How does a small protein hold on to a surface where greasy side chains sit among charged ones? That is the problem posed by this site on an archaeal ArsR family transcriptional regulator. Methionine and isoleucine offer nonpolar surface to cover, but the acids and bases beside them are costly to take out of water without a partner.

The target sequence is: MRYPLRYAAFEWIKAKGSTTDEDLLEALNKNGSKCSPDERDKLLMQLEIIGLITIRWVSKDKRRIEARENPGEVRATRLNE

The starting design, a 76-residue minibinder, is: SMMRVARRLIKLLQKGLSGDQKRFLRRFMAYYARKAREKGKEKELERAMKEIMKITRERGEPDFDLVFEMLEDVVQ

The two are predicted to dock like this:
């Protein structure tokens, strides 16, 4: 699978409905996977761009992460002439 | 320069995205521009962005998995 860690992150977030960046990092490091906080943050940025998650800051260093209800809306519009 | 190419890529990729997604895309591109400067890989990032634009125009739509992979390959 080309992007296994991003897939796993989204599936985890979706299964939880709502999680934190700390809980996500811990989950991604279970079962032999390795994910640094920097890698986690990159995955989160990617998931935000494609519209699969939302992120809210709950404190200066902590984020709440939720799966969005409408991921199909992310599909890029065809480029117009 | 790299920043002019980044603006052109953002304009191309942001079509069809919501206002929030456009904001996230700009923040994302700023992150990679900063990382490339830190590592002295600005020319490599510029080339990657031009290739992404070429592929996107040829296909008629962006492939964000490709975009994320190609940008990461420059700065890792």
């Amino acid at each position: 699978m080309r992007y296994p860690l991003r897939y796993a992150a989204f599936e985890w977030i979706k299964a939880k409905g709502s999680t934190t960046d700390e809980d996500l990092l811990e989950a991604l490091n279970k079962n032999g996977s390795k994910c640094s906080p920097d890698e986690r943050d990159k995955l989160l940025m990617q998931l935000e761009i494609i519209g699969l998650i939302t992120i809210r800051w709950v404190s200066k260093d902590k984020r709440r992460i939720e799966a969005r209800e409408n991921p199909g809306e992310v599909r890029a519009t065809r480029l117009n002439e | 320069s790299m920043m002019r190419v980044a603006r052109r890529l953002i304009k191309l990729l942001q079509k069809g995205l919501s206002g929030d997604q456009k904001r996230f895309l700009r923040r994302f591109m700023a992150y990679y521009a900063r990382k490339a400067r830190e590592k002295g890989k600005e020319k490599e990032l510029e080339r990657a962005m031009k290739e992404i634009m070429k592929i996107t125009r040829e296909r008629g739509e962006p492939d964000f998995d490709l975009v994320f992979e190609m940008l990461e390959d420059v700065v890792q």

Every structure and binding outcome here is computed, with no measurement behind it. Mutations are always in the binder, and each trial is built on and compared with the best design so far.

Should arginine 27 to asparagine with aspartate 65 to valine be considered a gain-of-binding variant? Arg27 has no steady partner, while Asp65 lies against target Tyr3 and forms a salt bridge with target Arg6.

No, it is predicted to lose binding. The variant cannot be placed on the target with confidence, so its contacts are unknown. Valine cannot pair with arginine, which may contribute.

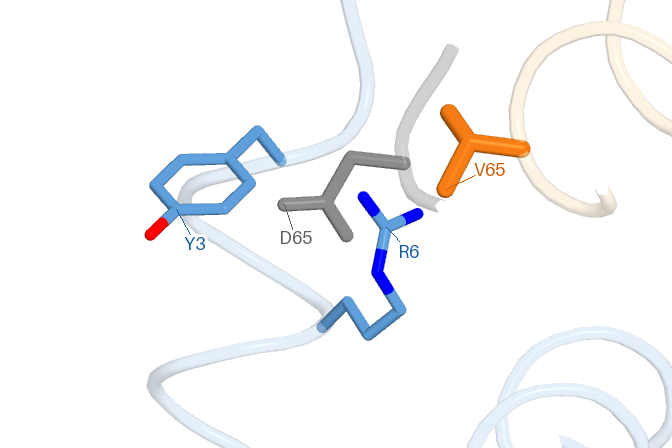
Aspartate 65 to valine beside target Tyr3 and Arg6, with the old side chain gray, the new one orange and target residues blue. Here and below, any dashes link polar atoms that lie close in one sampled model; the text goes by what most predictions agree on, which may be fewer bonds.

How would phenylalanine 68 to leucine with glutamate 69 to glycine change the interaction? Phe68 covers target Gln46, Ile49 and Ile50, and Glu69 pairs with target Arg2.

They are expected to weaken it, and again no reliable arrangement emerges. Leucine offers less surface, and glycine removes a charge and tends to loosen helices, so either could be responsible.

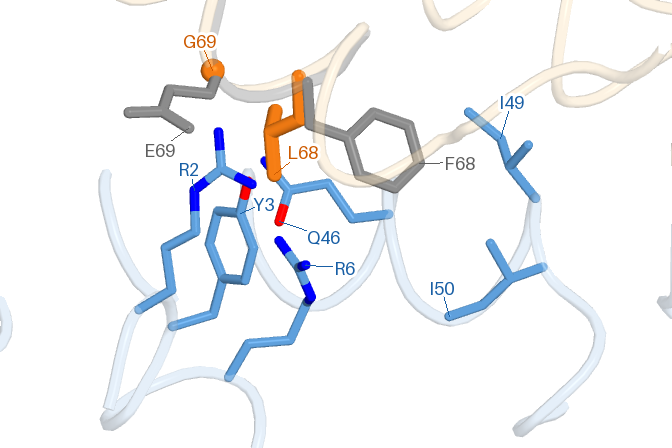
Phenylalanine 68 to leucine and glutamate 69 to glycine, laid onto the earlier pose near target Arg2, Gln46, Ile49 and Ile50.

How should phenylalanine 28 to leucine with glutamate 69 to aspartate rank against the starting design? Phe28 rests on target Met45 and Ile49, and Glu69 has its salt bridge to target Arg2.

Far above it in predicted binding, and both mutations are carried forward. Leu28 fits against target Lys42, Met45 and Gln46, while Asp69 pairs with target Arg6. Binder Gln21 also moves its hydrogen bonding from target Ile49 to Glu48. The smaller side chains may let the helices settle more comfortably, though their contributions cannot be separated.

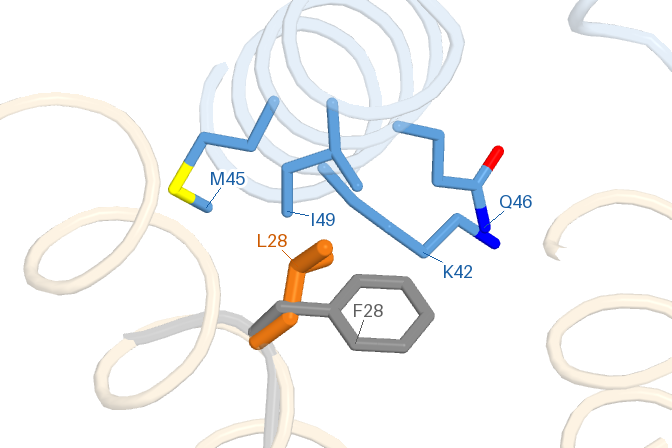
Phenylalanine 28 to leucine near target Lys42, Met45, Gln46 and Ile49, with the old binder laid onto the new pose.

Does glutamine 21 to lysine with leucine 28 to phenylalanine do anything to binding at all? Gln21 hydrogen-bonds to the backbone and side chain of target Glu48, and Leu28 touches target Lys42, Met45 and Gln46.

Yes, it greatly weakens predicted binding. Lys21 leans on target Ile49 without those hydrogen bonds, and Phe28 meets target Met45, Gln46 and Ile49. Lost polar anchoring and a bulkier ring are both plausible causes.

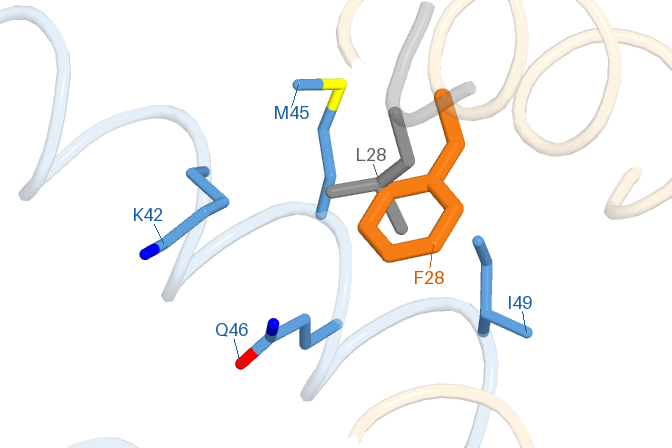
Leucine 28 to phenylalanine beside target Lys42, Met45, Gln46 and Ile49.

Up, down, or flat: binding after phenylalanine 64 to leucine and aspartate 65 to asparagine? Phe64 touches target Ile49, while Asp65 forms a salt bridge with target Arg6 and hydrogen-bonds to target Tyr7.

Down, by prediction. Leu64 reaches target Ile49 and Ile50. Asn65 hydrogen-bonds to Arg6 but gives up the salt bridge and the Tyr7 contact, suggesting that a neutral amide is an incomplete substitute for the acid.

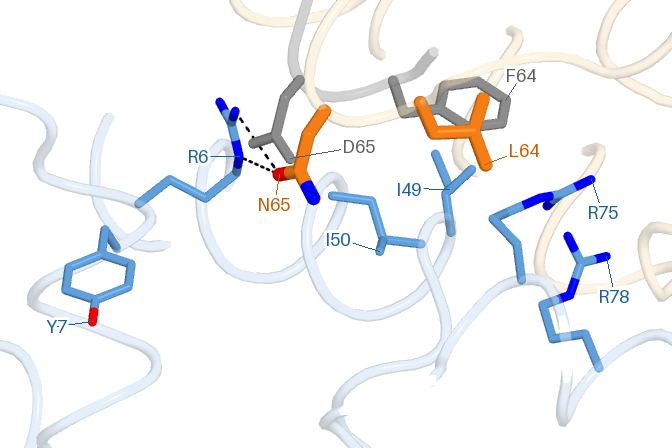
Aspartate 65 to asparagine and phenylalanine 64 to leucine near target Arg6, Tyr7, Ile49 and Ile50.

What does leucine 28 to glutamate with glutamate 72 to phenylalanine do to binding? Leu28 sits on target Lys42, Met45 and Gln46, and Glu72 pairs with that lysine and hydrogen-bonds to that glutamine.

It weakens modelled binding, and the binder shifts. Glu28 takes over the polar bonds to Lys42 and Gln46, while Phe72 lies against target Tyr3. Relocating those bonds apparently does not repay the loss of leucine's nonpolar contact.

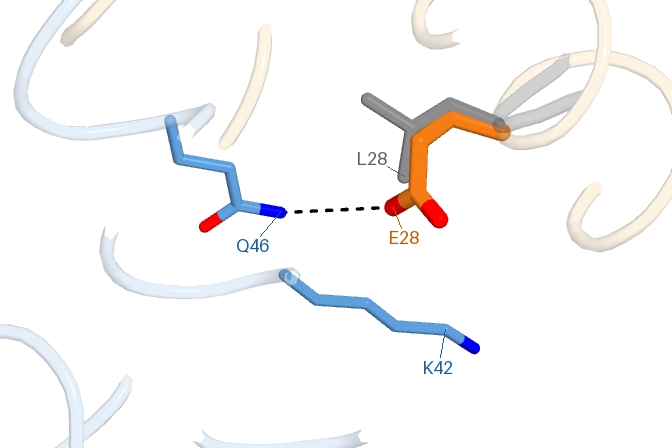
Leucine 28 to glutamate near target Lys42 and Gln46, with the old binder laid onto the new pose.

Should aspartate 20 to arginine with glutamate 72 to aspartate count as a gain-of-binding variant? Asp20 makes no lasting contact, and Glu72 engages target Lys42 and Gln46.

Yes, it gains predicted binding and becomes the best design so far. Arg20 forms a salt bridge with target Glu48 and a hydrogen bond to the backbone of target Ile55. Asp72 keeps both old partners and adds target Arg6. Better charge matching at either position could explain the gain.

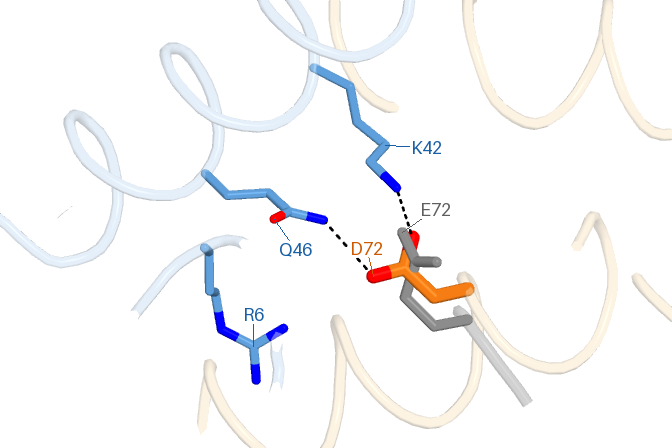
Glutamate 72 to aspartate beside target Arg6, Lys42 and Gln46.

How would tyrosine 32 to glutamine with phenylalanine 68 to tyrosine change the interaction? Tyr32 lies along target Lys42 and hydrogen-bonds to target Gln46, while Phe68 contacts target Arg6, Gln46, Ile49 and Ile50.

They are predicted to weaken it sharply. Gln32 only grazes Lys42. Tyr68 gains a hydrogen bond to the Gln46 backbone but leaves Ile49. Losing one ring and adding a hydroxyl to another in largely nonpolar surroundings may both be costly.

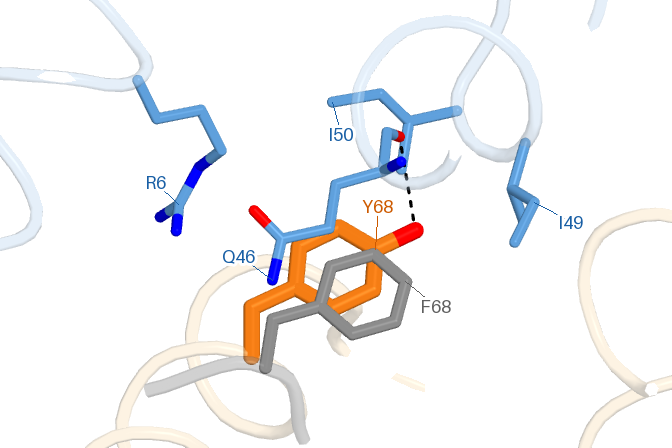
Phenylalanine 68 to tyrosine among target Arg6, Gln46, Ile49 and Ile50.

How should leucine 28 to aspartate with arginine 34 to lysine rank against the best design so far? Leu28 now spans target Lys42, Met45, Gln46 and Ile49, and Arg34 pairs with target Asp38.

Far below it in computed binding. Asp28 reaches only Met45 and Gln46, and Lys34 finds no steady partner. A charge pressed against methionine is probably unfavorable, and the missing salt bridge may add to the penalty.

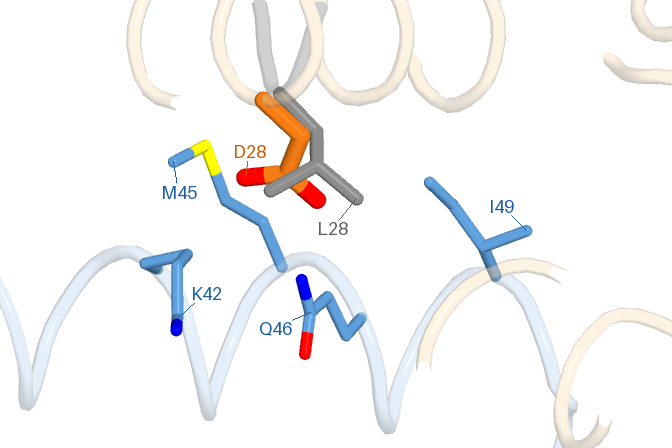
Leucine 28 to aspartate beside target Lys42, Met45, Gln46 and Ile49.

Does glutamine 21 to methionine with arginine 34 to lysine affect binding at all? Gln21 at this stage hydrogen-bonds to the backbone of target Ile49, and Arg34 bridges to target Asp38.

Yes, it weakens predicted binding. The binder shifts, with Met21 resting on target Glu48 and Ile49 and Lys34 disengaged. Methionine's packing seems insufficient to replace the polar links lost along the binder's second helix.

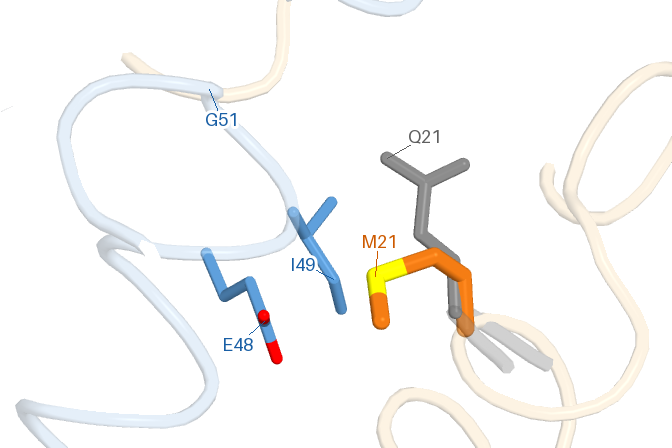
Glutamine 21 to methionine near target Glu48, Ile49 and Gly51.

Up, down, or flat: binding after phenylalanine 24 to arginine and aspartate 69 to proline? Phe24 covers target Met45, Glu48, Ile49 and Ile55, and Asp69 pairs with target Arg6.

Down, as modelled. Arg24 forms a salt bridge with Glu48 but leaves Met45 and Ile55, and Pro69 has no stable contact. Proline may also distort the binder's fourth helix, where nearby Asp65 loses some of its contacts.

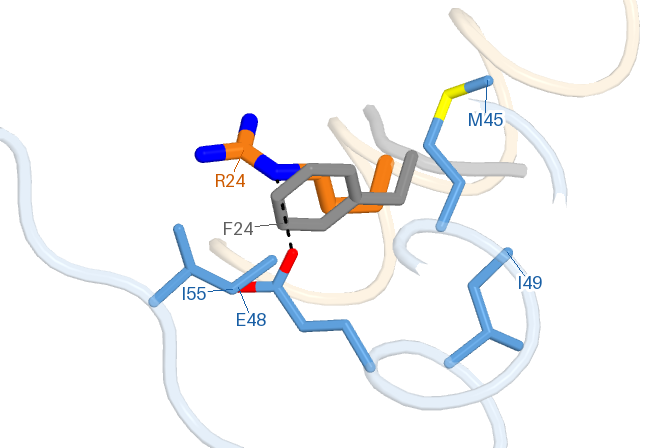
Phenylalanine 24 to arginine beside target Met45, Glu48, Ile49 and Ile55.

What does leucine 25 to arginine with phenylalanine 64 to aspartate do to binding? Both original side chains press against target Ile49.

It is expected to weaken binding. Arg25 still touches Ile49, while Asp64 only brushes target Ile49 and Ile50. The likely difficulty is that isoleucine side chains offer charged groups nothing in exchange for displaced water.

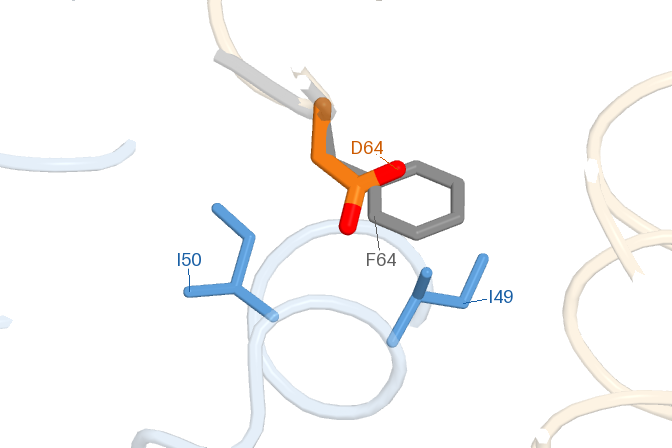
Phenylalanine 64 to aspartate near target Ile49 and Ile50.

Should glutamine 21 to serine with arginine 34 to histidine be considered a gain-of-binding variant? Gln21 bonds to the backbone of target Ile49, and Arg34 pairs with target Asp38.

No, it loses binding in the prediction. Ser21 hydrogen-bonds to target Glu48 instead, and His34 has no regular partner. Binder Leu28, Tyr31 and Tyr32 also lose some packing, so the shorter replacements may secure this helix less well.

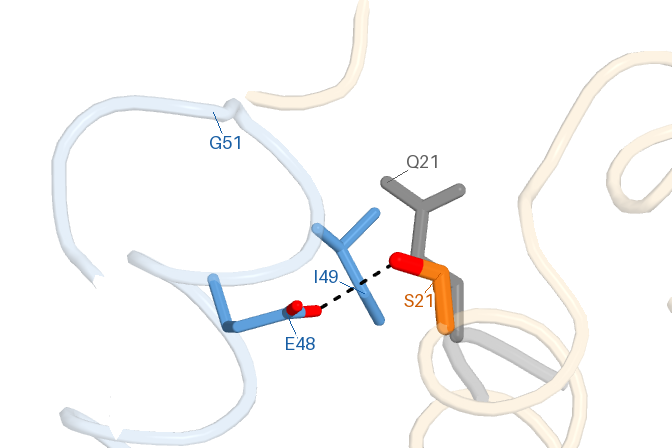
Glutamine 21 to serine near target Glu48, Ile49 and Gly51.

How would phenylalanine 24 to alanine with aspartate 73 to leucine change the interaction? Phe24 lies across target Met45, Glu48, Ile49 and Ile55, while Asp73 has no steady target contact.

They are predicted to strengthen it, and both are kept. Ala24 still touches Glu48 and Ile49, and Leu73 remains unengaged. Binder Gln21 adds a hydrogen bond to the Glu48 backbone, and binder Arg27 reaches Met45, though close to the like charge of target Arg63. Binder Arg20 loses its salt bridge. Removing the ring may make room for its neighbors, but an indirect effect of helix-favoring leucine is also possible.

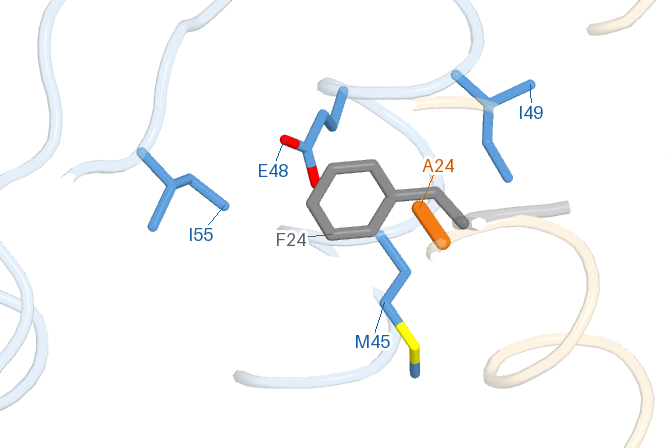
Phenylalanine 24 to alanine beside target Met45, Glu48, Ile49 and Ile55.

How should methionine 3 to lysine with tyrosine 31 to tryptophan rank against the best design so far? Met3 has no lasting contact, and Tyr31 rests on target Asp38 and Lys42.

About level in predicted binding, so neither is adopted. Lys3 finds no partner. Trp31 keeps the old contacts, hydrogen-bonds to Asp38 and extends to target Met45. These extra contacts do not explain the unchanged outcome.

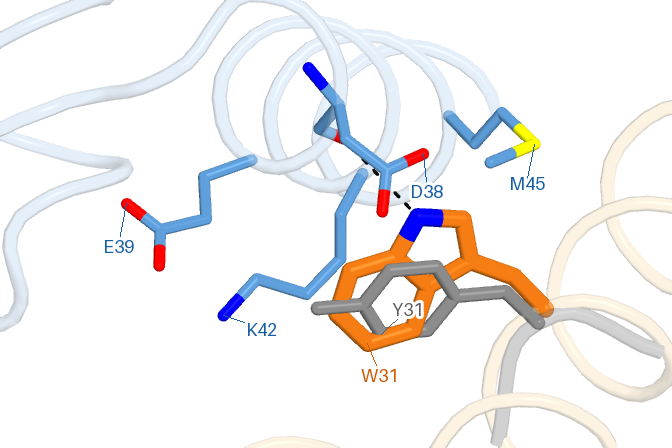
Tyrosine 31 to tryptophan near target Asp38, Glu39, Lys42 and Met45.

Does arginine 27 to methionine with tyrosine 31 to tryptophan do anything to binding? Arg27 touches target Met45 near the positive target Arg63, and Tyr31 meets target Asp38 and Lys42.

Not really: the predicted effect is about neutral, and the design stays as it is. Trp31 again adds bonds to Asp38 and contact with Met45, which Met27 scarcely reaches. Relief of charge repulsion may be offset by lost packing.

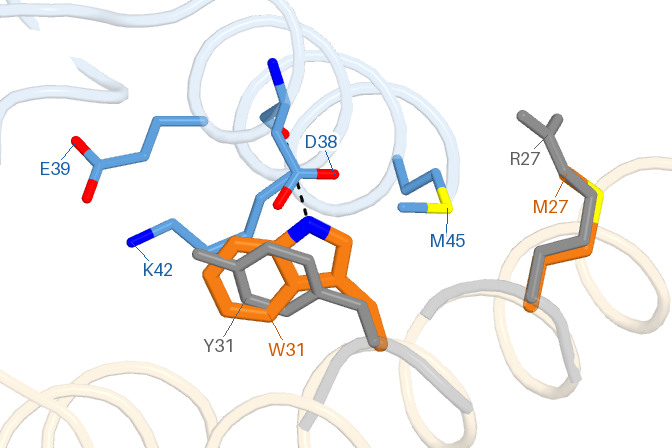
Tyrosine 31 to tryptophan and arginine 27 to methionine near target Asp38, Glu39, Lys42 and Met45.

Up, down, or flat: binding after alanine 24 to tyrosine and leucine 28 to asparagine? Ala24 touches target Glu48 and Ile49, and Leu28 spans target Lys42, Met45, Gln46 and Ile49.

Far down, by prediction. The binder shifts, Tyr24 adds contact with Met45, and Asn28 hydrogen-bonds to Gln46 and the Lys42 backbone while leaving Met45 and Ile49. Renewed bulk at 24, polarity at 28 or both probably spoil the fit.

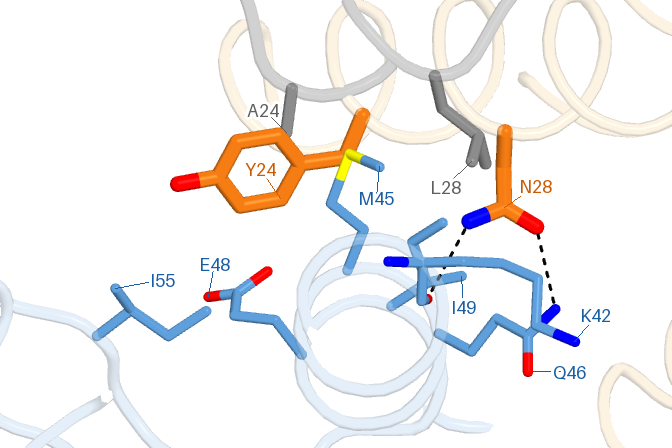
Leucine 28 to asparagine and alanine 24 to tyrosine near target Lys42, Met45, Gln46, Glu48 and Ile49.

What does leucine 17 to valine with tyrosine 31 to isoleucine do to binding? Leu17, in a loop, just skims target Ile49, and Tyr31 lies against target Asp38 and Lys42.

It greatly weakens computed binding. Val17 is similarly peripheral, while Ile31 trades its position's old partners for target Met45, and binder Arg34 loses its salt bridge to Asp38. Since tryptophan is tolerated at 31, a broad aromatic face may matter there, although the loop mutation could contribute.

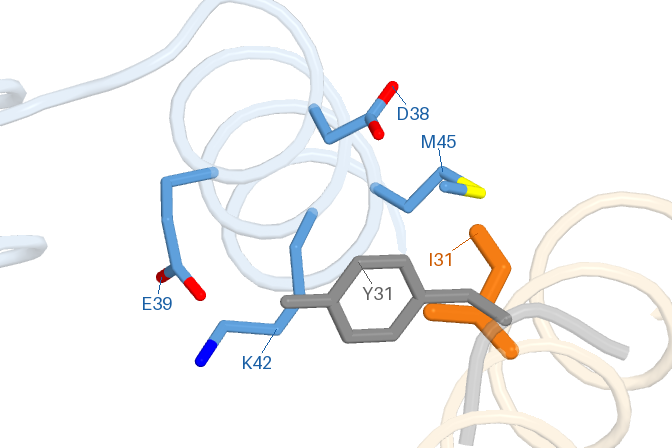
Tyrosine 31 to isoleucine near target Asp38, Glu39, Lys42 and Met45.

The best design overall carries aspartate 20 to arginine, phenylalanine 24 to alanine, phenylalanine 28 to leucine, glutamate 69 to aspartate, glutamate 72 to aspartate and aspartate 73 to leucine. It ranks far above the start in predicted binding, with a confidently modelled interface.

Its sequence is: SMMRVARRLIKLLQKGLSGRQKRALRRLMAYYARKAREKGKEKELERAMKEIMKITRERGEPDFDLVFDMLDLVVQ

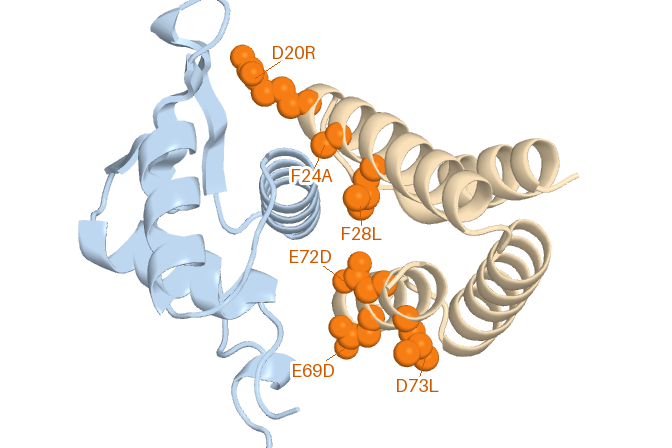
The whole final complex, with the target pale blue, the binder pale orange and side chains that differ from the start as orange spheres.

What, then, does this target want from a binder? Because the mutations come in pairs, preferences at single positions are inferences. The predictions favor a nonpolar center, with binder Leu25, Leu28, Phe64 and Phe68 covering the patch formed by target Met45, Ile49 and Ile50. Leucine suits position 28, and a small alanine suffices at 24.

Around that center, they favor aspartates at binder positions 65, 69 and 72 facing target Arg6, with Asp72 also reaching target Lys42. On the binder's second helix, they favor glutamine at 21 to bond with the target backbone, aromatic rings at 31 and 32 along target Lys42, and arginine at 34 opposite target Asp38.

The predictions argue against charges at binder positions 25, 28 and 64, an amide or phenylalanine at 28, leucine or tyrosine at 68, and glycine or proline at 69. They also discourage trading central nonpolar contact for an extra hydrogen bond or salt bridge.